Designing an antibody against an NlpC/P60 domain protein

The target was an NlpC/P60 domain-containing protein from Micrococcaceae.

Target sequence: MLAAAYGQLGMTQDCTVLVERALGAAGKPVGDLGPRQFLNHGTVVGDPQPGDMVVQSGHVGIYAGNGQVISSGMNGANQTVVHPLSWLTATGGVTFVRA

Starting antibody Fv: VH: EVQLQESGAELVRPGTSVKMSCKAAGYTFTSYSIGWVKQRPGHGLEWIGDIVPEVGVTNYNEKFKGKATLTADTSSSTAYMQLSSLTSEDSALYYCARLRVLGVVYFDYWGQGTLVTVSA VL: DIVMTQSPASLSASVGETVTITCRASENIDGFLTWYQQKQGKSPQLLVYNADELEEGVPSRFSGSGSGTQFSLKINSLQPEDFGSYYCQHMYNLPRTFGTGTKLEIK

The two are predicted to dock like this:
Amino acid sequence: MLAAAYGQLGMTQDCTVLVERALGAAGKPVGDLGPRQFLNHGTVVGDPQPGDMVVQSGHVGIYAGNGQVISSGMNGANQTVVHPLSWLTATGGVTFVRA
Amino acid sequence: EVQLQESGAELVRPGTSVKMSCKAAGYTFTSYSIGWVKQRPGHGLEWIGDIVPEVGVTNYNEKFKGKATLTADTSSSTAYMQLSSLTSEDSALYYCARLRVLGVVYFDYWGQGTLVTVSA
Amino acid sequence: DIVMTQSPASLSASVGETVTITCRASENIDGFLTWYQQKQGKSPQLLVYNADELEEGVPSRFSGSGSGTQFSLKINSLQPEDFGSYYCQHMYNLPRTFGTGTKLEIK
């Protein structure tokens, strides 16, 4: 999960495509999913670890540790970047899912 | 201040390999990627690849797969590029550059370049 | 691969003139375009990222514009220190290809 997310930095894609590619690289291929559907592709966890999915109703990313997330769609465009978790929690609650 | 110090010029024979270094200073090495760029007169700038030092993840330009190998040593804050099976086409100036990935992706600081000359 | 083509390949201009350099992408790159300046014998230096965001410390006479496939770098009131080569690069996908370059010479 985590290595695959880092390998996509600077790629332009929808937030779901980033996580779908990361799941595929981890041997857990999925189809075209909406953000909330990632809740069904692992175990909900209370304390996130690097590589866990960070799920919102309209967004999904990959937790990188130390309060940082790898996501597409968070810089005013669809570029894959590292950003603070606070960018997501400012818009609503998040759910961490371990694939 | 951010500094990328590259290793010295190399004069090498065809068919050999060369390994050059890029030592980073003045920032948290594991918070940025390192890219490598080739420059030859008449060919402009060519992106070779990047490495994410924290996890060792690499991306290569397909043109340089099998030619270039990128590694990093986080304990010494140093990135490396090895070029194999050298030919005259590999004679060039090679830059390392810091790739910002926080919030936006671009190269912000460049090393001084390593000149490689491949001569029979 | 996205091909980046710069125009003109070379340009001569006098101090005080305004010049414009263009960069064309073979495919849409949104606004993910970077401009670099390379003075003779030196490393490239970042001027502009995201098409129009000026890097800290870069003089305000430099400005970037464009989106999609067509981009421009404008230098108002050209100074002697502005001569050298200029390169664009896209950051939209991989590989991260550079433009063909524009050499700016002072008359």
């Amino acid at each position: 999960m985590l290595a695959a997310a880092y390998g996509q930095l600077g790629m332009t894609q929808d937030c779901t495509v980033l996580v779908e590619r990361a799941l595929g690289a981890a041997g857990k291929p999925v189809g075209d999913l909406g953000p909330r559907q990632f809740l069904n592709h692992g175990t909900v966890v209370g304390d996130p670890q690097p590589g866990d999915m960070v799920v919102q109703s309209g967004h999904v990313g990959i937790y990188a540790g130390n309060g940082q997330v790898i996501s597409s769609g968070m810089n005013g465009a669809n570029q894959t970047v590292v950003h603070p978790l606070s960018w997501l929690t400012a818009t609503g609650g998040v759910t961490f899912v371990r694939a | 201040e951010v500094q990328l110090q590259e290793s010295g010029a190399e004069l090498v024979r065809p068919g050999t390999s060369v390994k050059m270094s890029c030592k980073a200073a003045g920032y948290t090495f594991t918070s940025y990627s390192i890219g490598w760029v080739k420059q030859r007169p008449g060919h402009g700038l060519e992106w070779i690849g990047d490495i994410v030092p924290e996890v060792g993840v690499t991306n290569y330009n397909e043109k340089f797969k099998g030619k270039a190998t990128l590694t990093a040593d986080t304990s010494s804050s140093t990135a490396y590029m090895q070029l194999s099976s050298l030919t005259s086409e590999d004679s060039a100036l090679y830059y390392c550059a810091r790739l910002r990935v926080l919030g936006v992706v671009y190269f912000d600081y460049w090393g001084q370049g390593t000149l490689v000359t491949v001569s029979a | 691969d996205i091909v980046m083509t710069q125009s003109p390949a070379s340009l001569s201009a006098s101090v005080g003139e305004t010049v414009t350099i263009t960069c064309r992408a073979s495919e849409n790159i949104d606004g993910f375009l970077t401009w670099y300046q390379q003075k003779q014998g030196k490393s490239p230096q970042l001027l502009v990222y995201n098409a129009d965001e000026l890097e800290e410390g870069v003089p305000s006479r430099f400005s970037g514009s464009g989106s999609g496939t067509q981009f421009s770098l404008k230098i108002n009131s050209l100074q002697p220190e502005d001569f050298g080569s200029y390169y664009c690069q896209h950051m939209y996908n991989l590989p991260r290809t550079f433009g063909t370059g524009t050499k700016l010479e002072i008359k």

All structures and binding outcomes here were predicted computationally, and none has been measured.

Next to the starting antibody, the light p.Met91Phe mutant (numbered sequentially along each chain) was predicted to bind better. This CDR-L3 residue hydrogen-bonded to target Gln79 through its backbone both before and after, so the contacts did not explain the gain, though the ring may have steadied the loop. The mutant became the working design.

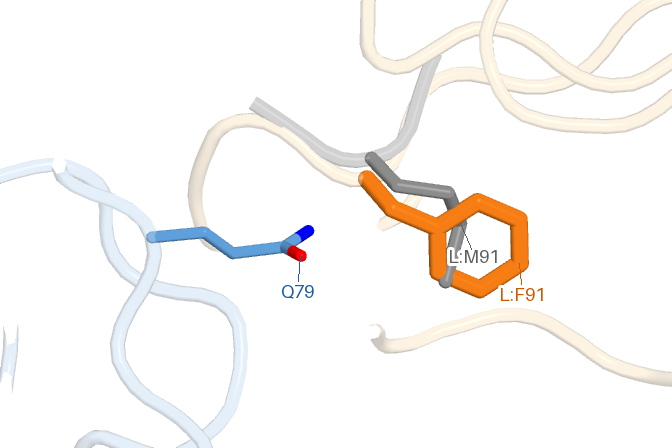
Light p.Met91Phe near target Gln79, with the old side chain gray, the new one orange and the target's residues blue. Here and below, any dashes link polar atoms that lie close in one sampled model; the text counts only contacts that most of the models share.

With light p.Arg96Val, predicted binding deteriorated sharply relative to the working design. The arginine, also in CDR-L3, had hydrogen-bonded to the backbone of target Leu9, and the mutant gave no reliable model of the complex. A short, nonpolar valine side chain cannot make that bond, which probably mattered. Arg96 stayed.

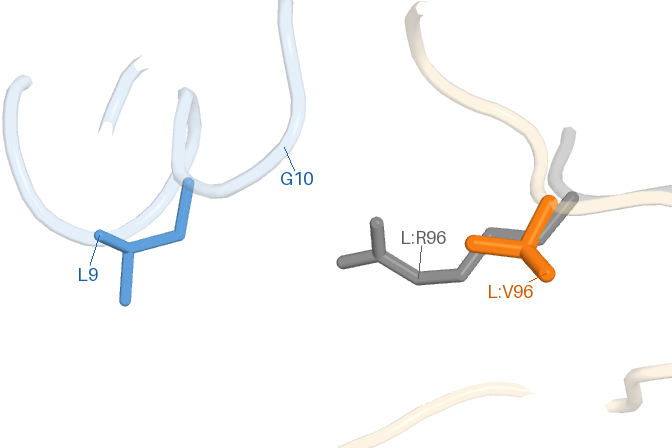
Light p.Arg96Val, overlaid on the earlier design's pose, near target Leu9 and Gly10.

After light p.Tyr92Phe, computed affinity was about level with the working design. Either residue lay against target Thr12 and hydrogen-bonded to it through the main chain, so the tyrosine hydroxyl appeared dispensable. The replacement was not adopted.

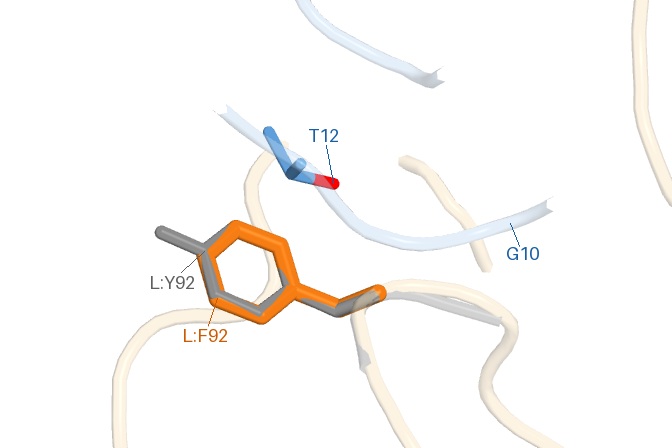
Light p.Tyr92Phe beside target Gly10 and Thr12.

Under light p.Phe91Leu + p.Leu94Phe, the modelled interaction was essentially undisturbed. Leu91 kept the backbone bond to target Gln79, and Phe94 rested on target Met11 as the leucine had. Both replacements could have been neutral, or their effects could have cancelled. The working design stayed as it was.

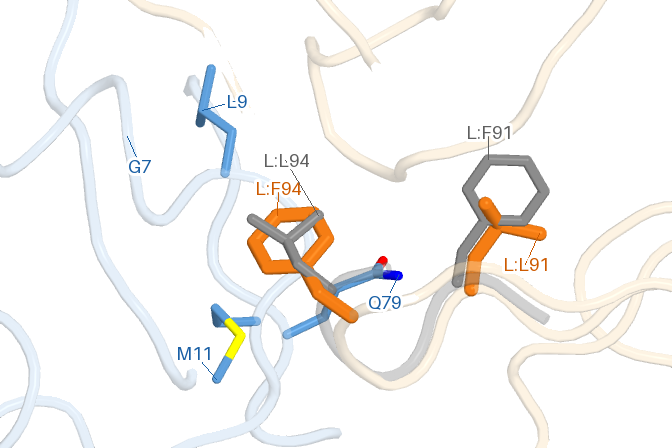
Light p.Phe91Leu + p.Leu94Phe with target Gly7, Leu9, Met11 and Gln79.

Incorporating heavy p.Ser33Val + p.Leu102Phe boosted predicted affinity. In CDR-H1, Ser33 had made no consistent contact, whereas Val33 grazed target Leu9. In CDR-H3, Phe102 took over the leucine's packing against target Val82. CDR-H2 also settled differently: heavy Glu54 met target Tyr6, and heavy Val55 reached target Leu2 and Ala3, while heavy Val57 left Ala3. This mutant alone could not assign the credit, and both replacements entered the working design.

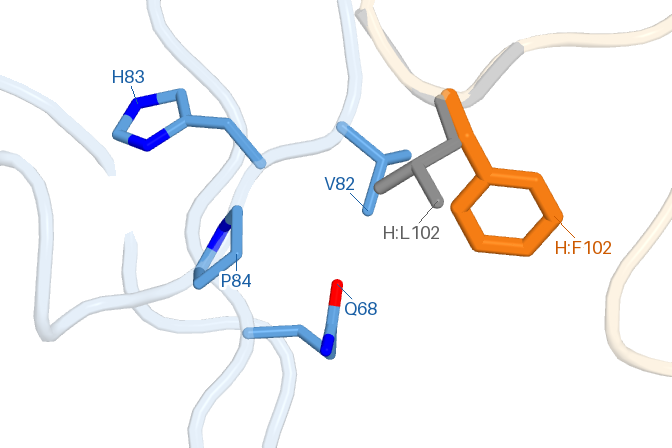
Heavy p.Leu102Phe with target Gln68, Val82, His83 and Pro84.

Compared with that new working design, the heavy p.Gly103Tyr + light p.Tyr92Lys mutant bound worse in the prediction. Tyr103 kept the glycine's backbone bonds to target Asn75 and Val82 and added packing against target Pro84 and Trp87. Lys92 preserved the contacts with target Thr12, and light Asn93 gained a bond to that residue's backbone. However, heavy Val105 lost its backbone bond to target Gln79, which may have outweighed the additions. Neither replacement could be blamed alone, and both were dropped.

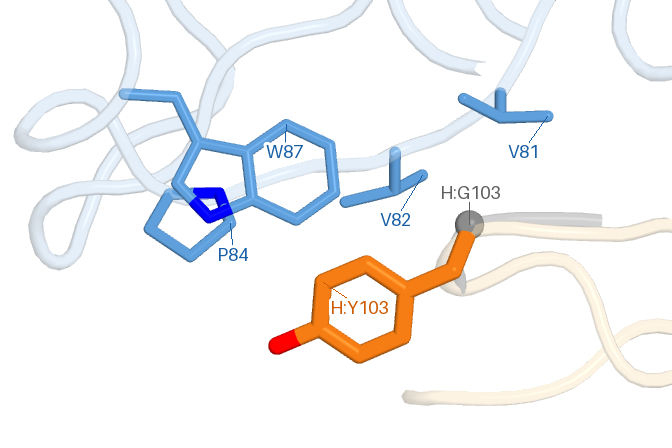
Heavy p.Gly103Tyr with target Val81, Val82, Pro84 and Trp87.

For heavy p.Val104Phe, predicted binding remained much the same. The valine in CDR-H3 had only brushed target Asn75, Gln79 and Val81, while the phenylalanine packed against Asn75. There was evidently room for a ring, but perhaps little reward for laying it on a polar side chain. Val104 was retained.

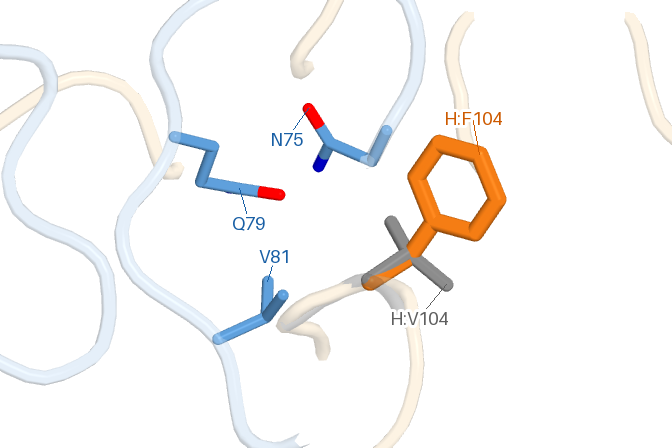
Heavy p.Val104Phe near target Asn75, Gln79 and Val81.

After heavy p.Val105Pro, the antibody showed a large loss in computed affinity. Val105 had sat against target Gly10 and Gln79 and made a backbone hydrogen bond to Gln79, whereas the mutant could not be placed with confidence. Proline lacks an amide hydrogen and restricts the backbone, either of which could have disrupted this stretch of CDR-H3. It was discarded.

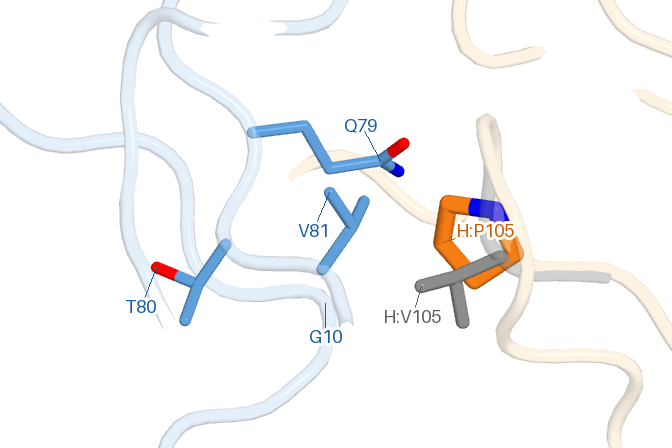
Heavy p.Val105Pro, overlaid on the earlier design's pose, with target Gly10, Gln79, Thr80 and Val81.

Owing to light p.Phe32Ile, the modelled interaction was undermined. The CDR-L1 phenylalanine had covered target Ala77 and Gln79, while isoleucine touched Gln79 and target Thr12 instead. Across the interface, heavy Val55 lost target Ala3, and heavy Val57 traded target Tyr6 for Ala3. A flat ring seemed to suit this target loop better than a branched chain, and Phe32 stayed.

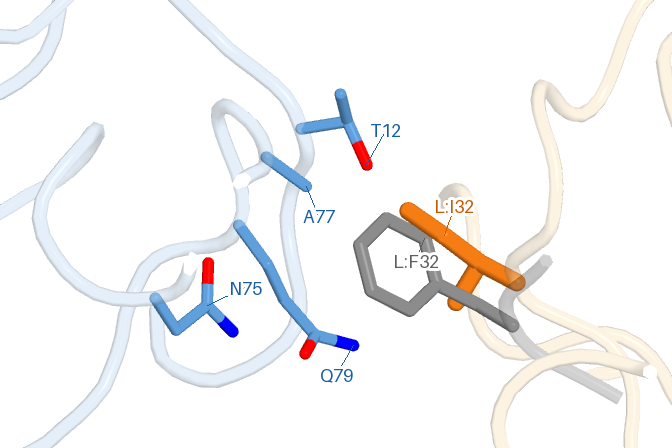
Light p.Phe32Ile with target Thr12, Asn75, Ala77 and Gln79.

Introducing light p.Asn93Tyr did not appreciably alter predicted affinity. The asparagine in CDR-L3 had scarcely reached target Gly10, whereas tyrosine leaned on target Met11 and hydrogen-bonded to target Arg21. These new contacts brought no clear benefit, possibly because an exposed hydrogen bond competes with water. The replacement was left out.

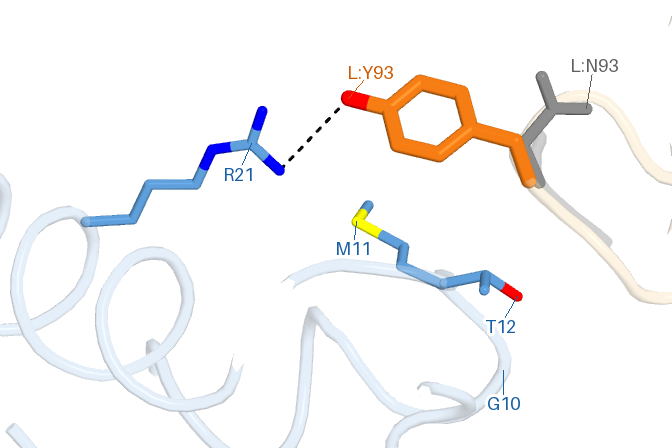
Light p.Asn93Tyr with target Gly10, Met11, Thr12 and Arg21.

Next to the working design, the heavy p.Phe102Leu mutant was predicted to bind about equally well. The restored leucine packed against target Val82 as the ring had, although light Leu94 lost touch with target Met11. Because this reversal left heavy Val33 in place, it suggested that Val33 had supplied much of the earlier joint gain. Phe102 remained in the working design.

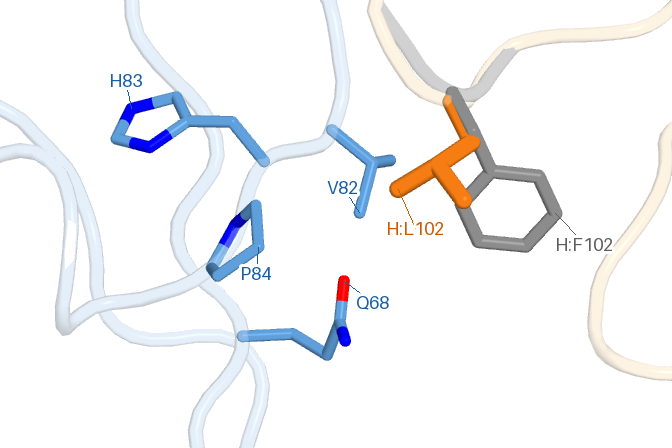
Heavy p.Phe102Leu with target Gln68, Val82, His83 and Pro84.

With heavy p.Val52Ile + p.Val57Leu, computed binding deteriorated greatly. Both CDR-H2 valines had pressed against target Tyr6. Ile52 still did, but Leu57 contacted target Ala3 instead, and heavy Phe102 picked up target His83 and Pro84. The larger side chains may have crowded the fit against the target helix, though their separate effects were unknown. Both valines were kept.

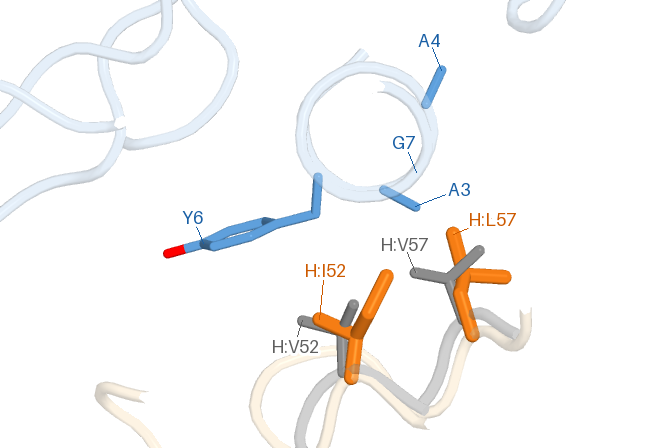
Heavy p.Val52Ile + p.Val57Leu with target Ala3, Ala4, Tyr6 and Gly7.

After heavy p.Val101Asp, predicted affinity fell far below that of the working design. This CDR-H3 valine had nestled against target Leu9 and Val82 and bonded backbone to backbone with Val82. The mutant yielded no trustworthy binding pose, plausibly because burying a charge among nonpolar side chains is costly. Val101 stayed.

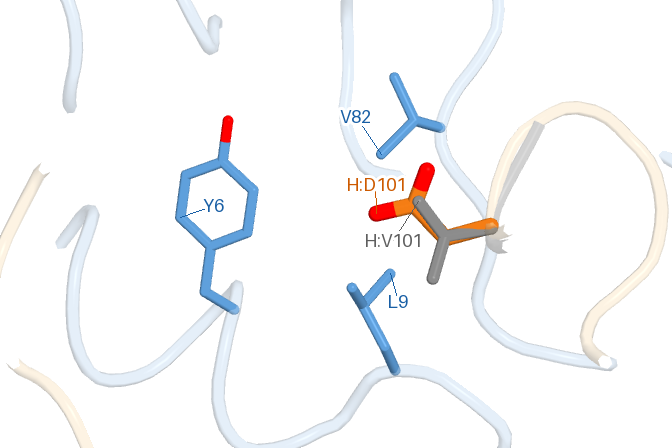
Heavy p.Val101Asp near target Tyr6, Leu9 and Val82.

As a result of heavy p.Val104Gly, the modelled interaction was severely weakened. Glycine still skimmed target Gln79 and Val81 but no longer Asn75. Neighbouring heavy Gly103 lost its backbone bond to Asn75, and heavy Glu54 and Val55 lost target Tyr6 and Ala3, respectively. Since phenylalanine had been tolerated here, the likely problem was that a second consecutive glycine made the loop too flexible. The replacement was rejected.

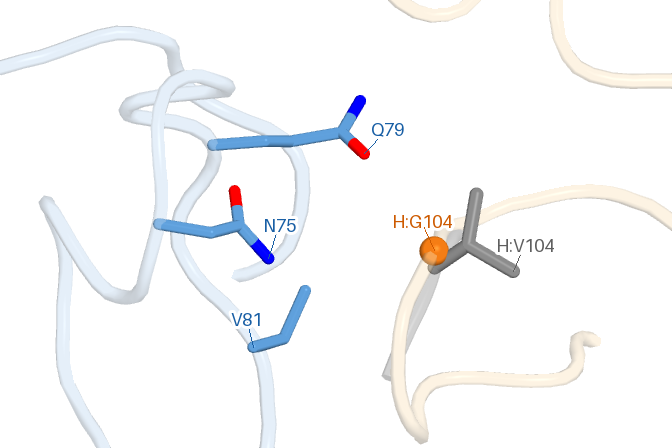
Heavy p.Val104Gly near target Asn75, Gln79 and Val81.

Incorporating heavy p.Phe102Lys + light p.Leu94Pro cut predicted affinity drastically. The original residues had rested on target Val82 and Met11, respectively, and no dependable complex emerged for the mutant. Lysine brought a charge to a nonpolar contact and proline could have bent CDR-L3, so either or both might have been responsible. Neither was carried forward.

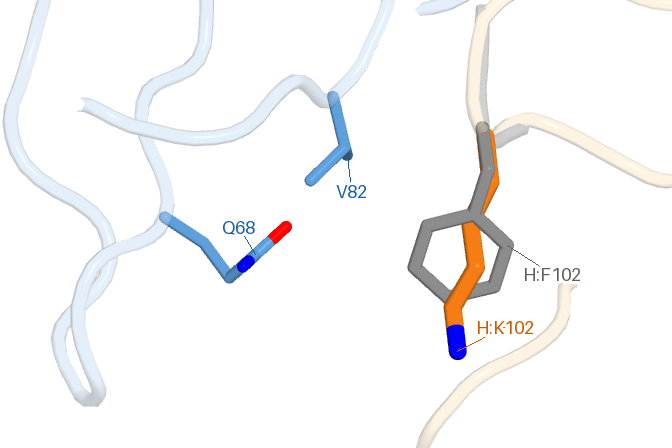
Heavy p.Phe102Lys near target Gln68 and Val82.

Against the working design, the light p.Phe91Trp mutant was computed to bind far worse. Trp91 kept the backbone bond to target Gln79, but heavy Val105 lost its own bond to that residue, and heavy Glu54 came away from target Tyr6. The bulkier ring may have nudged CDR-H3 out of position. Phe91 was retained.

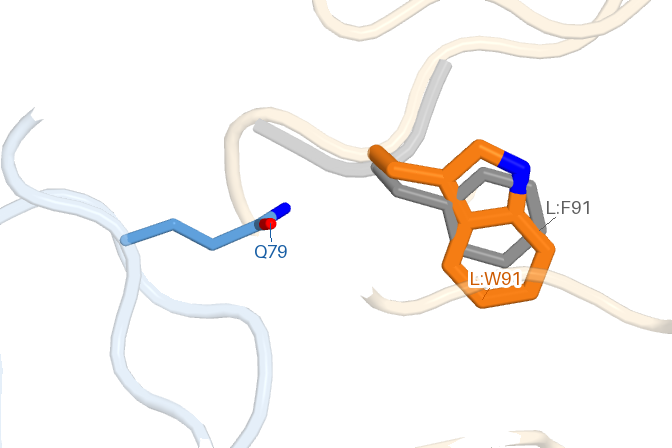
Light p.Phe91Trp near target Gln79.

For light p.Leu94Phe on its own, predicted binding improved. Like leucine, the ring lay on target Met11, a favorable partner for aromatic side chains. Light Asn93 now joined it there, and heavy Phe102 extended to target His83 and Pro84. The earlier pairing with light p.Phe91Leu may have masked this benefit, although the heavy chain had also changed since then. This mutant became the working design.

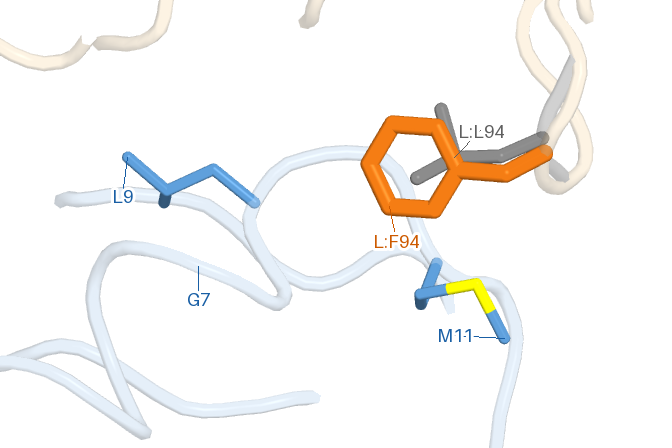
Light p.Leu94Phe with target Gly7, Leu9 and Met11.

After light p.Phe91Trp was tried on this updated design, computed affinity dropped. The residue's backbone bond to target Gln79 survived, and light Arg96 gained packing and a hydrogen bond with target Gly10. Yet heavy Val105 again lost its bond to Gln79, supporting the idea that tryptophan was too large here. Phe91 stayed.

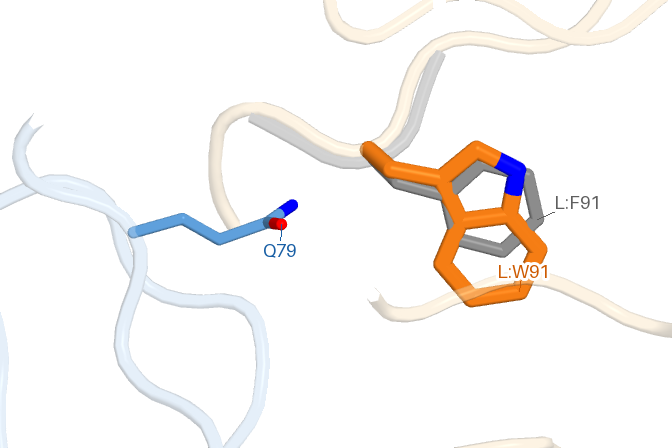
Light p.Phe91Trp beside target Gln79.

The best design overall carried heavy p.Ser33Val + p.Leu102Phe and light p.Met91Phe + p.Leu94Phe. It was predicted to bind far better than the starting antibody, with a confidently modelled interface.

Final antibody Fv: VH: EVQLQESGAELVRPGTSVKMSCKAAGYTFTSYVIGWVKQRPGHGLEWIGDIVPEVGVTNYNEKFKGKATLTADTSSSTAYMQLSSLTSEDSALYYCARLRVFGVVYFDYWGQGTLVTVSA VL: DIVMTQSPASLSASVGETVTITCRASENIDGFLTWYQQKQGKSPQLLVYNADELEEGVPSRFSGSGSGTQFSLKINSLQPEDFGSYYCQHFYNFPRTFGTGTKLEIK

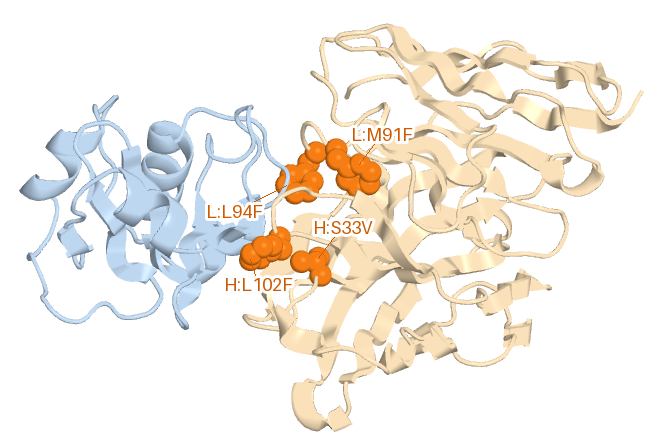
The whole final complex, with the target pale blue, the antibody pale orange and the side chains that differ from the start as orange spheres.

Taken together, the predictions favored closely fitted nonpolar side chains around a set of backbone hydrogen bonds. On the heavy chain, that meant valines at 52, 55 and 57 against the target helix bearing Tyr6, Val33 near target Leu9, Val101 against Leu9 and Val82, and leucine or phenylalanine at 102. Heavy Val101, Gly103 and Val105 supplied backbone bonds to target Val82, Asn75 and Gln79, and heavy Asn59 bonded to the backbone of target Gly7. Heavy position 104 accepted valine or phenylalanine.

On the light chain, the models preferred phenylalanine at 32 over target Ala77 and Gln79, at 91 beside Gln79, and at 94 on target Met11. They also favored arginine at 96 for the backbone of target Leu9, while either tyrosine or phenylalanine served at 92 against target Thr12.

The predictions argued against aspartate at heavy 101, glycine at heavy 104, proline at heavy 105, and enlarging heavy 52 and 57 together, as well as isoleucine at light 32, tryptophan at light 91 and valine at light 96. The lysine-containing pairs also fared poorly, though neither lysine was tested alone. Extra contacts did not guarantee a predicted gain, and every mutant modelled without the bond from heavy Val105 to target Gln79 did worse.